Interviewer: The target is ATP synthase subunit delta from Halanaerobium, possibly one domain of it, and the binder is a 69-residue minibinder.
Target sequence: MKNEVASKYSRALFALGKDHENLLELKDSLAEFWQLVLENEDLNQLLFHQRIMPADKKRTLNEIFAEELSDDILHFLFILIDKRREFFLESIIKEFNNLVDDAESILHVKVTSAVELDDSILAKLKEKLNSLLDYNIKIENKIDEEIIAGIVLKIEDYIIDGSLRNGLSSLEQKLKSIPVSKLGVN
Starting binder sequence: SEEEEVLSKFTEEEMQKLYDLMVAAEEDPDKQDEAYDLLEELVEEKGLEGMMNDYEIMKLMIALMDKMQ

Co-folded model of the target and the binder:
């Protein structure tokens, strides 16, 4: 699904973040800001209420966030407010996050296991995947008691069903068989 | 608006080239870099770089996309 408004604004913020070399900072700050909007009724009303004039929205946001948010994010929010595009903010953030993840070579890996994996095992898996795939790996561990043994990795469209019998060695061999060129295509 | 006054200093050919690069950027991310580089070059050629910080450049590109759409 393409949202022309979301695409226009997310790409503009992405260009700014590339130029300022702070894409990851912008992603994290926007995620935190959006969470505040979802959890705080007054902030939600401030941002989305149609009867509040843009100048009043911007003044109040600046009073609250001038020291909490970077100038890049504040100015971006002010542009949205001036253009009456506040309602697209969630879609803009989603598309911006995808652009940042692509640019930073972040690869999301879903790890399904019968029991919760401890942090030591997850760290070793992340390190192995980083080394083999040349991507910055972000792991999400999910528990599925119906798995008989071992772990299942989902990387994009690839599913790798492995066991932990010999640790990570068997998994390493299966990962080497994945065509790396297909991991970046969505 | 200020963006429309700045855009009035651009030729139709210049605006169309910027727009075409941004549309192409949907399939080729390098085209977006080219579009912003071109916009910054045009701003400099027109003597506007002292009046246009990075936020004004962002606003200008958004306004151009709105105008040409």
């Amino acid at each position: 699904m393409k949202n022309e408004v979301a695409s226009k604004y997310s790409r503009a913020l992405f260009a700014l973040g590339k130029d300022h070399e702070n894409l990851l900072e912008l992603k994290d700050s926007l995620a935190e800001f959006w969470q505040l909007v979802l959890e705080n009724e007054d902030l939600n009303q401030l941002l989305f209420h149609q009867r509040i004039m843009p100048a009043d929205k911007k003044r109040t946001l600046n009073e609250i966030f001038a020291e909490e948010l970077s100038d890049d994010i504040l100015h971006f929010l002010f542009i949205l407010i001036d253009k009456r595009r506040e309602f697209f903010l969630e879609s803009i953030i989603k598309e911006f996050n995808n652009l940042v993840d692509d640019a930073e070579s972040i690869l999301h890996v879903k790890v399904t296991s019968a029991v919760e994996l401890d942090d030591s095992i997850l760290a070793k898996l992340k390190e192995k995947l980083n080394s083999l795939l040349d991507y910055n790996i972000k792991i999400e561990n999910k528990i599925d008691e119906e798995i008989i043994a071992g772990i299942v990795l989902k990387i994009e469209d690839y599913i790798i069903d492995g066991s932990l019998r010999n640790g990570l060695s068997s998994l390493e061999q299966k990962l080497k068989s994945i065509p790396v060129s297909k991991l970046g295509v969505n | 608006s200020e963006e429309e006054e700045v855009l009035s200093k651009f030729t139709e050919e210049e605006m169309q080239k910027l727009y075409d690069l941004m549309v192409a950027a949907e399939e080729d991310p390098d085209k977006q870099d080219e579009a912003y580089d071109l916009l910054e070059e045009l701003v400099e050629e027109k003597g506007l770089e002292g009046m246009m910080n990075d936020y004004e450049i962002m606003k200008l590109m958004i306004a151009l996309m709105d105008k040409m759409q």
How does the starting design sit?

Designer: It lays helices 3 and 4 across helices of the target. On binder helix 4, Y55 reaches L16, D71, D72 and H75 of the target, M58 nestles among A12, L16, F76 and I79, and I62 covers Y9 and A12. Charged pairs flank this greasy strip: binder D33 with target K18, and binder D66 with target K8. One awkward spot is binder E40, which sits near the target's D19, acid facing acid. All of this is computed, not measured: structures come from a predictive model, and each effect comes from comparing how favorable the modelled interfaces look.

Interviewer: The first variant carries two substitutions, E to I at position 26 and Y to L at position 36. On helix 2, E26 only grazes the target's K2 and R11; on helix 3, Y36 rests against the target's A15. In which direction does predicted affinity shift?

Designer: Downward; affinity likely drops, and the starting design remains the running best. The model gives no reliable placement for either new side chain. One possible reason is that leucine loses tyrosine's aromatic ring and hydroxyl, but the two substitutions can't be separated here.

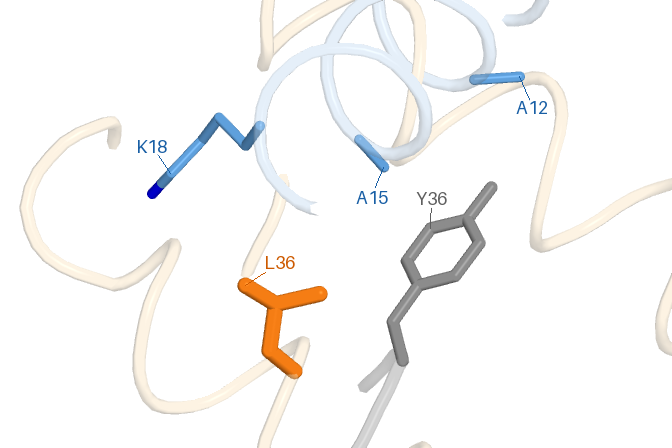
Y36L on binder helix 3, near target residues A12, A15 and K18, with the old side chain gray, the new one orange and the target's residues blue, laid onto the earlier design's pose. Only one of the repeated predictions is pictured each time, with dashes for its possible hydrogen bonds; a bond that most other predictions lack is treated as absent in the text.

Interviewer: Next, again from the start, E to K at position 26 comes with K to I at position 59. K59, on helix 4, lies along the target's I79. Would the pair be a gain or a loss for predicted binding?

Designer: A predicted loss, so the start still stands. Neither new contact is modelled with confidence. K26 puts a positive charge near the target's K2 and R11, which may repel it, while I59 gives up a charge. Either could contribute, and this variant can't say which does.

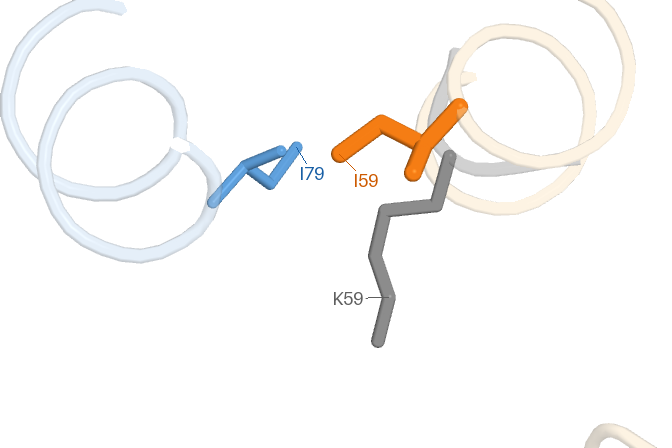
K59I on binder helix 4, beside target residue I79, laid onto the earlier design's pose.

Interviewer: Now a single substitution, I to K at position 62. On helix 4, I62 covers the target's Y9 and A12. Is predicted binding diminished in this variant?

Designer: Yes, diminished, and the running best is unchanged. The new lysine has no dependable modelled position. The likely reason is polarity: a charged side chain replaces a greasy one at a largely nonpolar contact.

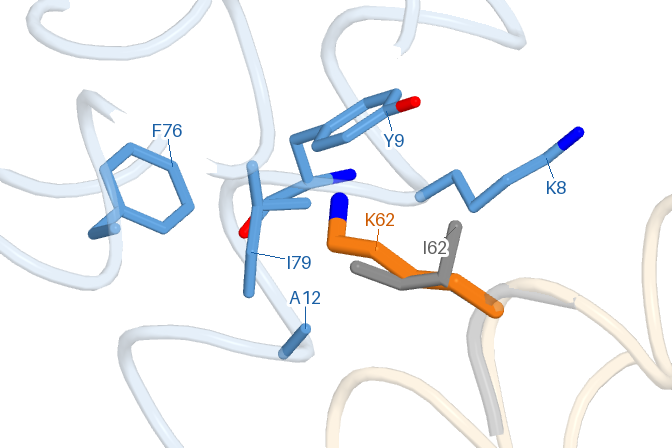
I62K on binder helix 4, near target residues K8, Y9, A12, F76 and I79, laid onto the earlier design's pose.

Interviewer: Back to position 26, this time E to F alone. The old glutamate has only that loose contact with the target's K2 and R11. Is the target expected to be bound less tightly?

Designer: No, about equally tightly by prediction. A tie replaces nothing, so the starting design carries on. The phenylalanine's own contacts are uncertain. Since the glutamate has little hold on the target to begin with, there may be little to lose.

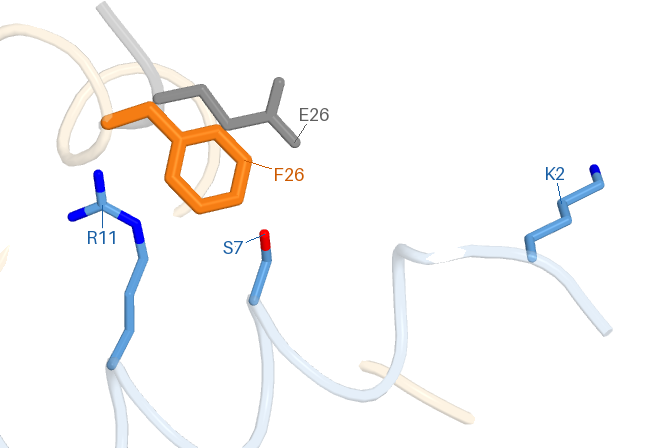
E26F on binder helix 2, near target residues K2, S7 and R11.

Interviewer: Consider Y to G at position 55. In the middle of helix 4, Y55 packs against the target's L16, D71, D72 and H75, and hydrogen-bonds with both the side chain and the backbone of D72. Does the substitution raise, lower or preserve predicted binding?

Designer: It lowers it, and the start is kept. Glycine has no side chain, so the ring and hydroxyl that make those contacts are gone. Glycine also tends to loosen helices, which may add to the cost.

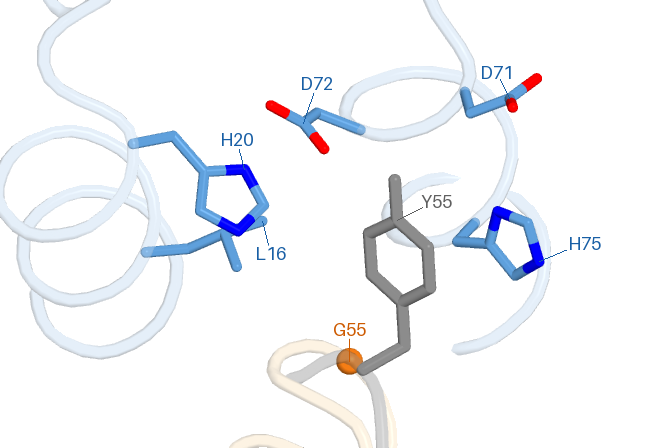
Y55G on binder helix 4, near target residues L16, H20, D71, D72 and H75, laid onto the earlier design's pose.

Interviewer: The following variant pairs Q to M at position 32 with D to L at position 33, neighbors on helix 3. The side chain of Q32 hydrogen-bonds to the backbone of the target's R11, and D33 forms a salt bridge with the target's K18. True or false: this variant is predicted to outperform the running best.

Designer: False; it is expected to underperform, and the start remains in place. Neither new side chain is placed with confidence. Both substitutions remove a polar partner, a hydrogen bond in one case and a charge pair in the other, which may explain the drop. Their shares stay unknown.

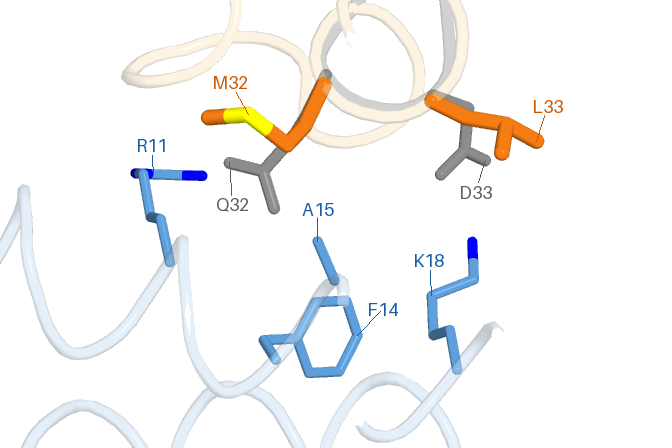
Q32M and D33L on binder helix 3, near target residues R11, F14, A15 and K18, laid onto the earlier design's pose.

Interviewer: Near the end of helix 4, M65 lies against the target's K8. The substitution is M to Q at position 65. Which way does predicted affinity move?

Designer: Downward, so the starting design continues. The glutamine's contacts are not resolved. Perhaps the methionine's greasy side chain suits the long carbon chain of K8 better than a polar amide does.

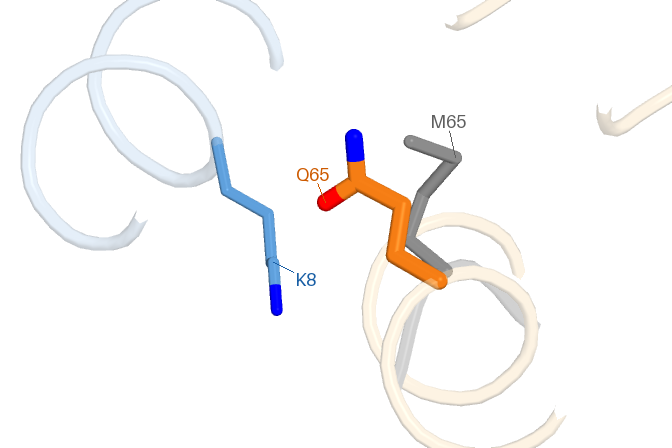
M65Q on binder helix 4, beside target residue K8, laid onto the earlier design's pose.

Interviewer: Next is A to S at position 25. This helix 2 residue makes only a glancing contact with the target's R11. A gain or a loss for predicted binding?

Designer: A gain, and this variant becomes the running best. S25 itself still only brushes R11. Elsewhere, binder D66 now pairs with the target's R85, and binder E40 is no longer listed close to D19. Serine can offer R11 a polar partner, but the local contacts don't really explain the improvement.

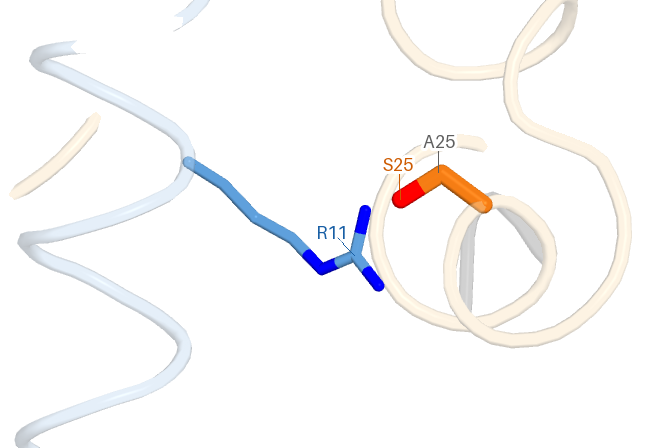
A25S on binder helix 2, near target residue R11.

Interviewer: With S25 in place, two substitutions arrive together: D to E at position 33 and D to Q at position 54. D33 pairs with the target's K18. D54, on helix 4, hydrogen-bonds to the target's H20 while sitting near the acidic D19. Is predicted binding diminished?

Designer: Yes, and by a large margin; the S25 variant stays the running best. Neither new side chain has a trustworthy modelled contact. E33 keeps the negative charge but is longer, whereas Q54 loses its charge beside H20. The second change looks the more disruptive chemically, though the pair alone can't prove it.

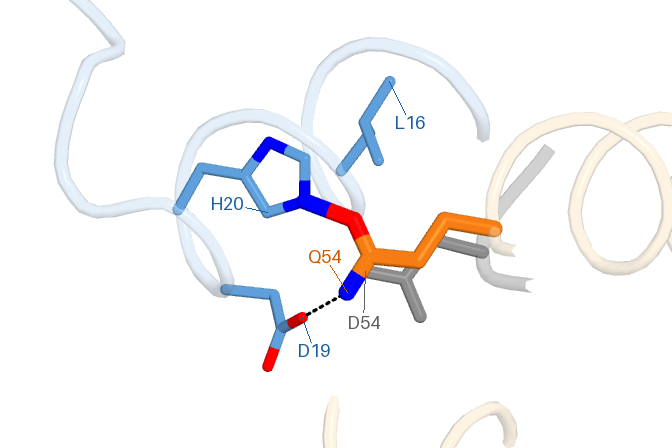
D54Q on binder helix 4, near target residues L16, D19 and H20.

Interviewer: Then D to S at position 54 alone, still on the S25 background, with the same old contacts to H20 and D19. Is the target expected to be bound less tightly?

Designer: Yes, less tightly, and the running best holds. Serine's contacts are unclear. Serine and glutamine both lack the aspartate's negative charge, which may suit a histidine neighbor. That benefit seems to outweigh the discomfort of lying near D19.

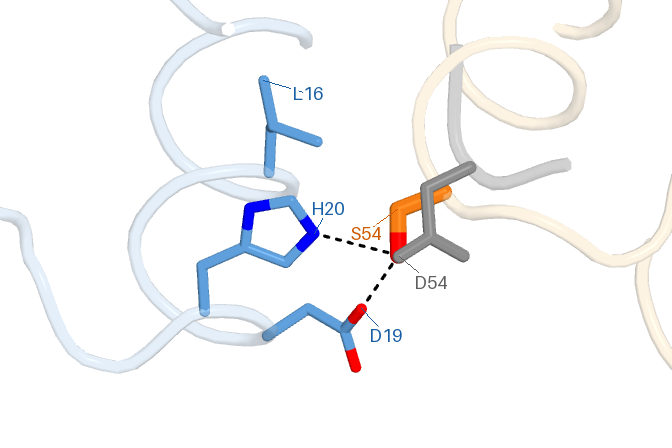
D54S on binder helix 4, near target residues L16, D19 and H20.

Interviewer: Consider K to M at position 59, where the lysine lies along the target's I79. Does it raise, lower or preserve predicted binding?

Designer: It lowers it, so K59 stays. M59 still packs against I79, and binder E3 even gains a salt bridge with the target's K83, but the pairing of binder D66 with R85 disappears. Losing the lysine's charge may matter, though no direct partner for that charge appears, so the reason remains open.

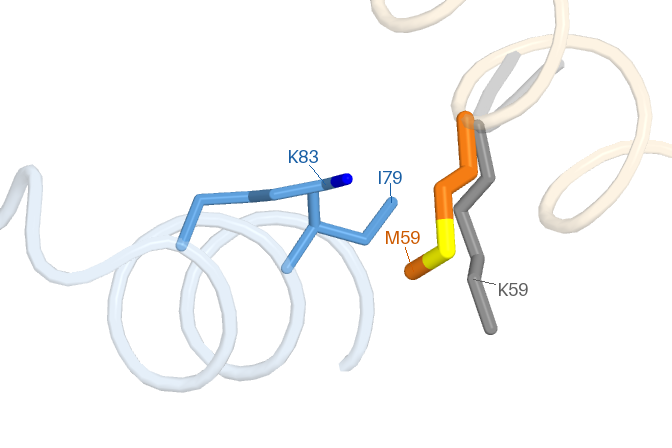
K59M on binder helix 4, near target residues I79 and K83.

Interviewer: Another pair: E to I at position 2, on helix 1, and S to A at position 25. E2 has no steady contact with the target, and S25 brushes R11. True or false: the variant is predicted to outperform the running best.

Designer: False; it is expected to underperform, and S25 is retained. No new contact is confidently modelled. Returning to alanine undoes the earlier favorable change, so some loss is unsurprising. Whether I2 adds to it can't be told.

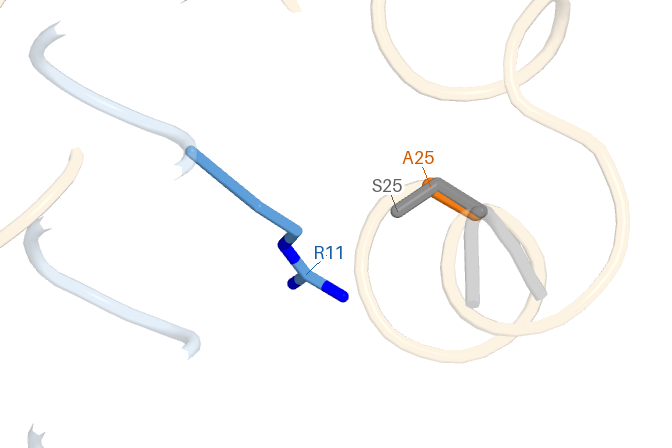
S25A on binder helix 2, near target residue R11.

Interviewer: Now L to Y at position 48, in the loop between helices 3 and 4, where the leucine has no steady contact with the target. In which direction does predicted affinity shift?

Designer: Downward, and the running best is unchanged. Y48 doesn't reach the target either. Yet two contacts elsewhere vanish: binder D33 with K18, and binder Q69 with K8. The bulkier ring may disturb the binder's own packing, but that is only a guess.

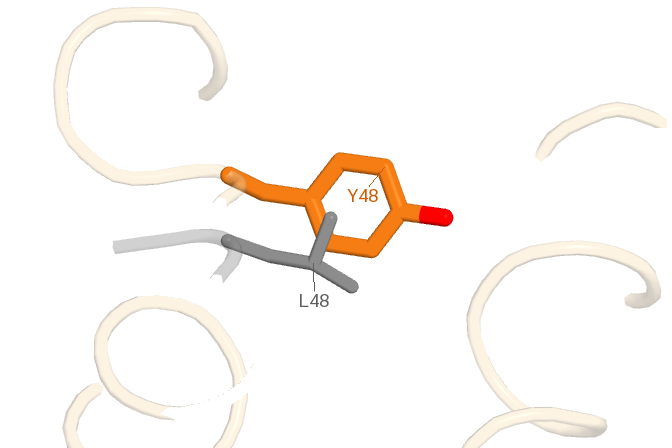
L48Y in the binder's loop, with no target residue close enough to be drawn.

Interviewer: The next variant joins D to F at position 33 with Y to R at position 36. The old D33 pairs with the target's K18, and the old Y36 leans on A15. A gain or a loss for predicted binding?

Designer: A large predicted gain, and it becomes the running best. F33 packs over K18 and D19, while R36 covers A15 and L16 and forms a salt bridge with D19. Binder P29 now meets the target's F14 and L99, and E3 pairs with K83. The hydrogen bonds from Q32 to R11's backbone and from Q69 to K8 are lost. A likely reason is that arginine supplies a positive charge opposite D19 while the phenylalanine adds greasy surface, but the credit belongs to the pair.

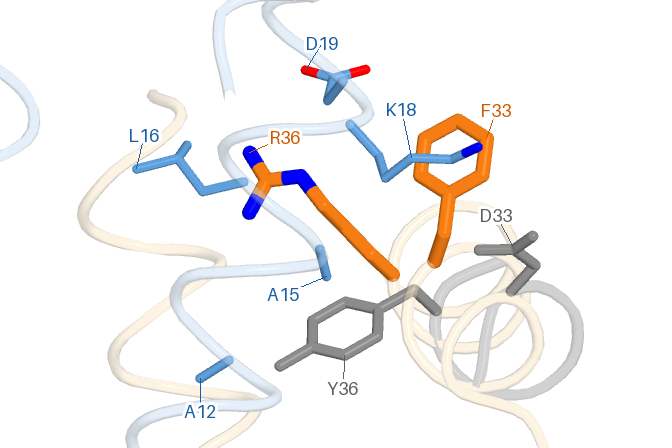
D33F and Y36R on binder helix 3, near target residues A12, A15, L16, K18 and D19.

Interviewer: On that background comes Q to M at position 32, now alone. Q32 packs against the target's R11 and A15. Is predicted binding diminished?

Designer: No, it is enhanced, and M32 is carried forward. The methionine touches the same two residues. The glutamine's hydrogen bond to R11's backbone is already gone here, so a greasier side chain against A15 may cost little and help. That would also fit the earlier drop, when M32 replaced a bonded glutamine and came with L33.

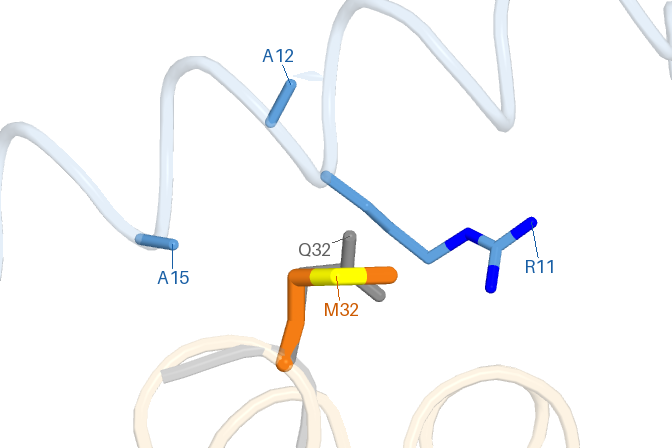
Q32M on binder helix 3, near target residues R11, A12 and A15.

Interviewer: And E to K at position 40, further along helix 3, where the glutamate sits close to the target's D19. Is the target expected to be bound less tightly?

Designer: No, more tightly, and this becomes the running best. K40 forms a salt bridge with D19. The inference is simple: opposite charges replace two like ones.

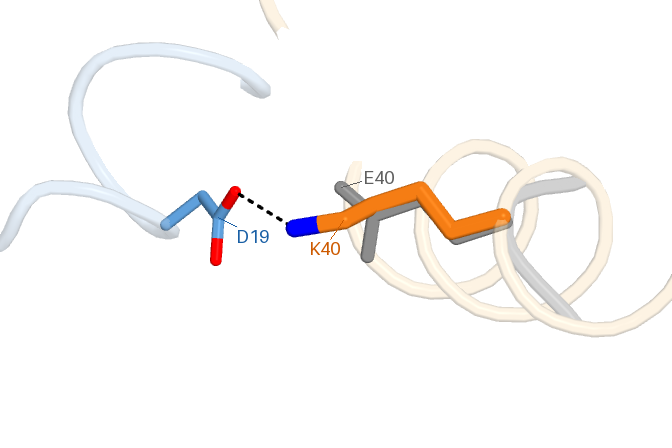
E40K on binder helix 3, beside target residue D19.

Interviewer: Consider P to F at position 29, on helix 3, where the proline packs against the target's F14 and L99. Does it raise, lower or preserve predicted binding?

Designer: It lowers it greatly, so P29 stays. F29 keeps both contacts and adds R11, and F33 gains A15. But M22's backbone hydrogen bond to R11, D30's salt bridge with K18 and M32's contact with A15 all go. The larger ring probably crowds its neighbors out of place.

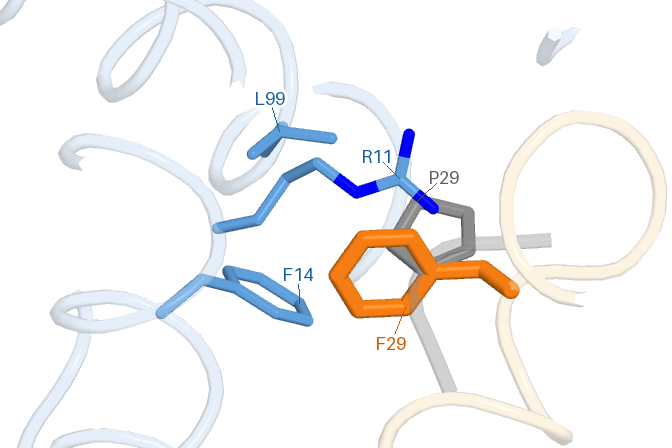
P29F on binder helix 3, near target residues R11, F14 and L99.

Interviewer: That closes the series. Which design stands at the end?

Designer: The one that gains K40, which also carries S25, M32, F33 and R36. It is predicted to be far better than the start, with a confidently modelled interface, though whether it really binds is unknown.
Final binder sequence: SEEEEVLSKFTEEEMQKLYDLMVASEEDPDKMFEARDLLKELVEEKGLEGMMNDYEIMKLMIALMDKMQ

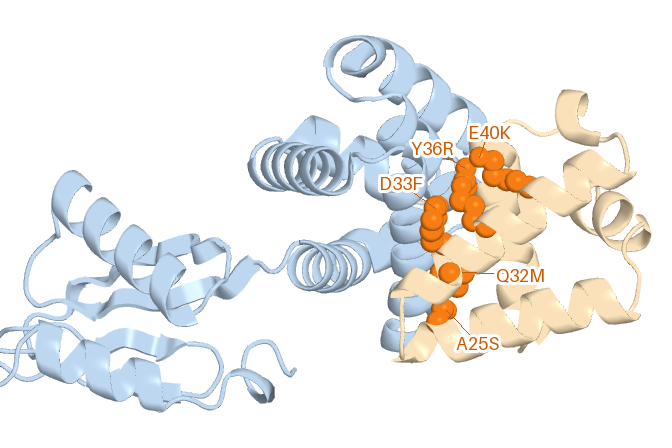
The whole final complex, with the target in pale blue, the binder in pale orange and the side chains that differ from the start as orange spheres.

Interviewer: So what does this target want from a binder?

Designer: The predictions favor a greasy strip on helix 4 with polar contacts around it. Y55 should stay a large aromatic with a hydroxyl, since glycine is costly. I62 should stay nonpolar over Y9 and A12, and M65 is preferred to glutamine against K8. M58 sits in the same strip but is never varied, so its importance is inferred from contacts alone.

Around the target's D19, positive charge is favored. K40 shows this on its own; R36 agrees, but only in company with F33. D54 is the exception, an acid worth keeping beside H20, as both neutral replacements are predicted to weaken binding. K59 also looks worth keeping, for reasons the contacts leave unclear.

On helix 3, F33 and M32 work on the final background, yet L33 and M32 together do poorly on the starting one, so context matters. P29 favors staying compact, and S25 is preferred to alanine. What to avoid is charge in the greasy strip, acids facing D19 without a compensating partner, and extra bulk where neighbors already fit. Even a substitution that touches nothing, such as Y48, can carry a predicted cost.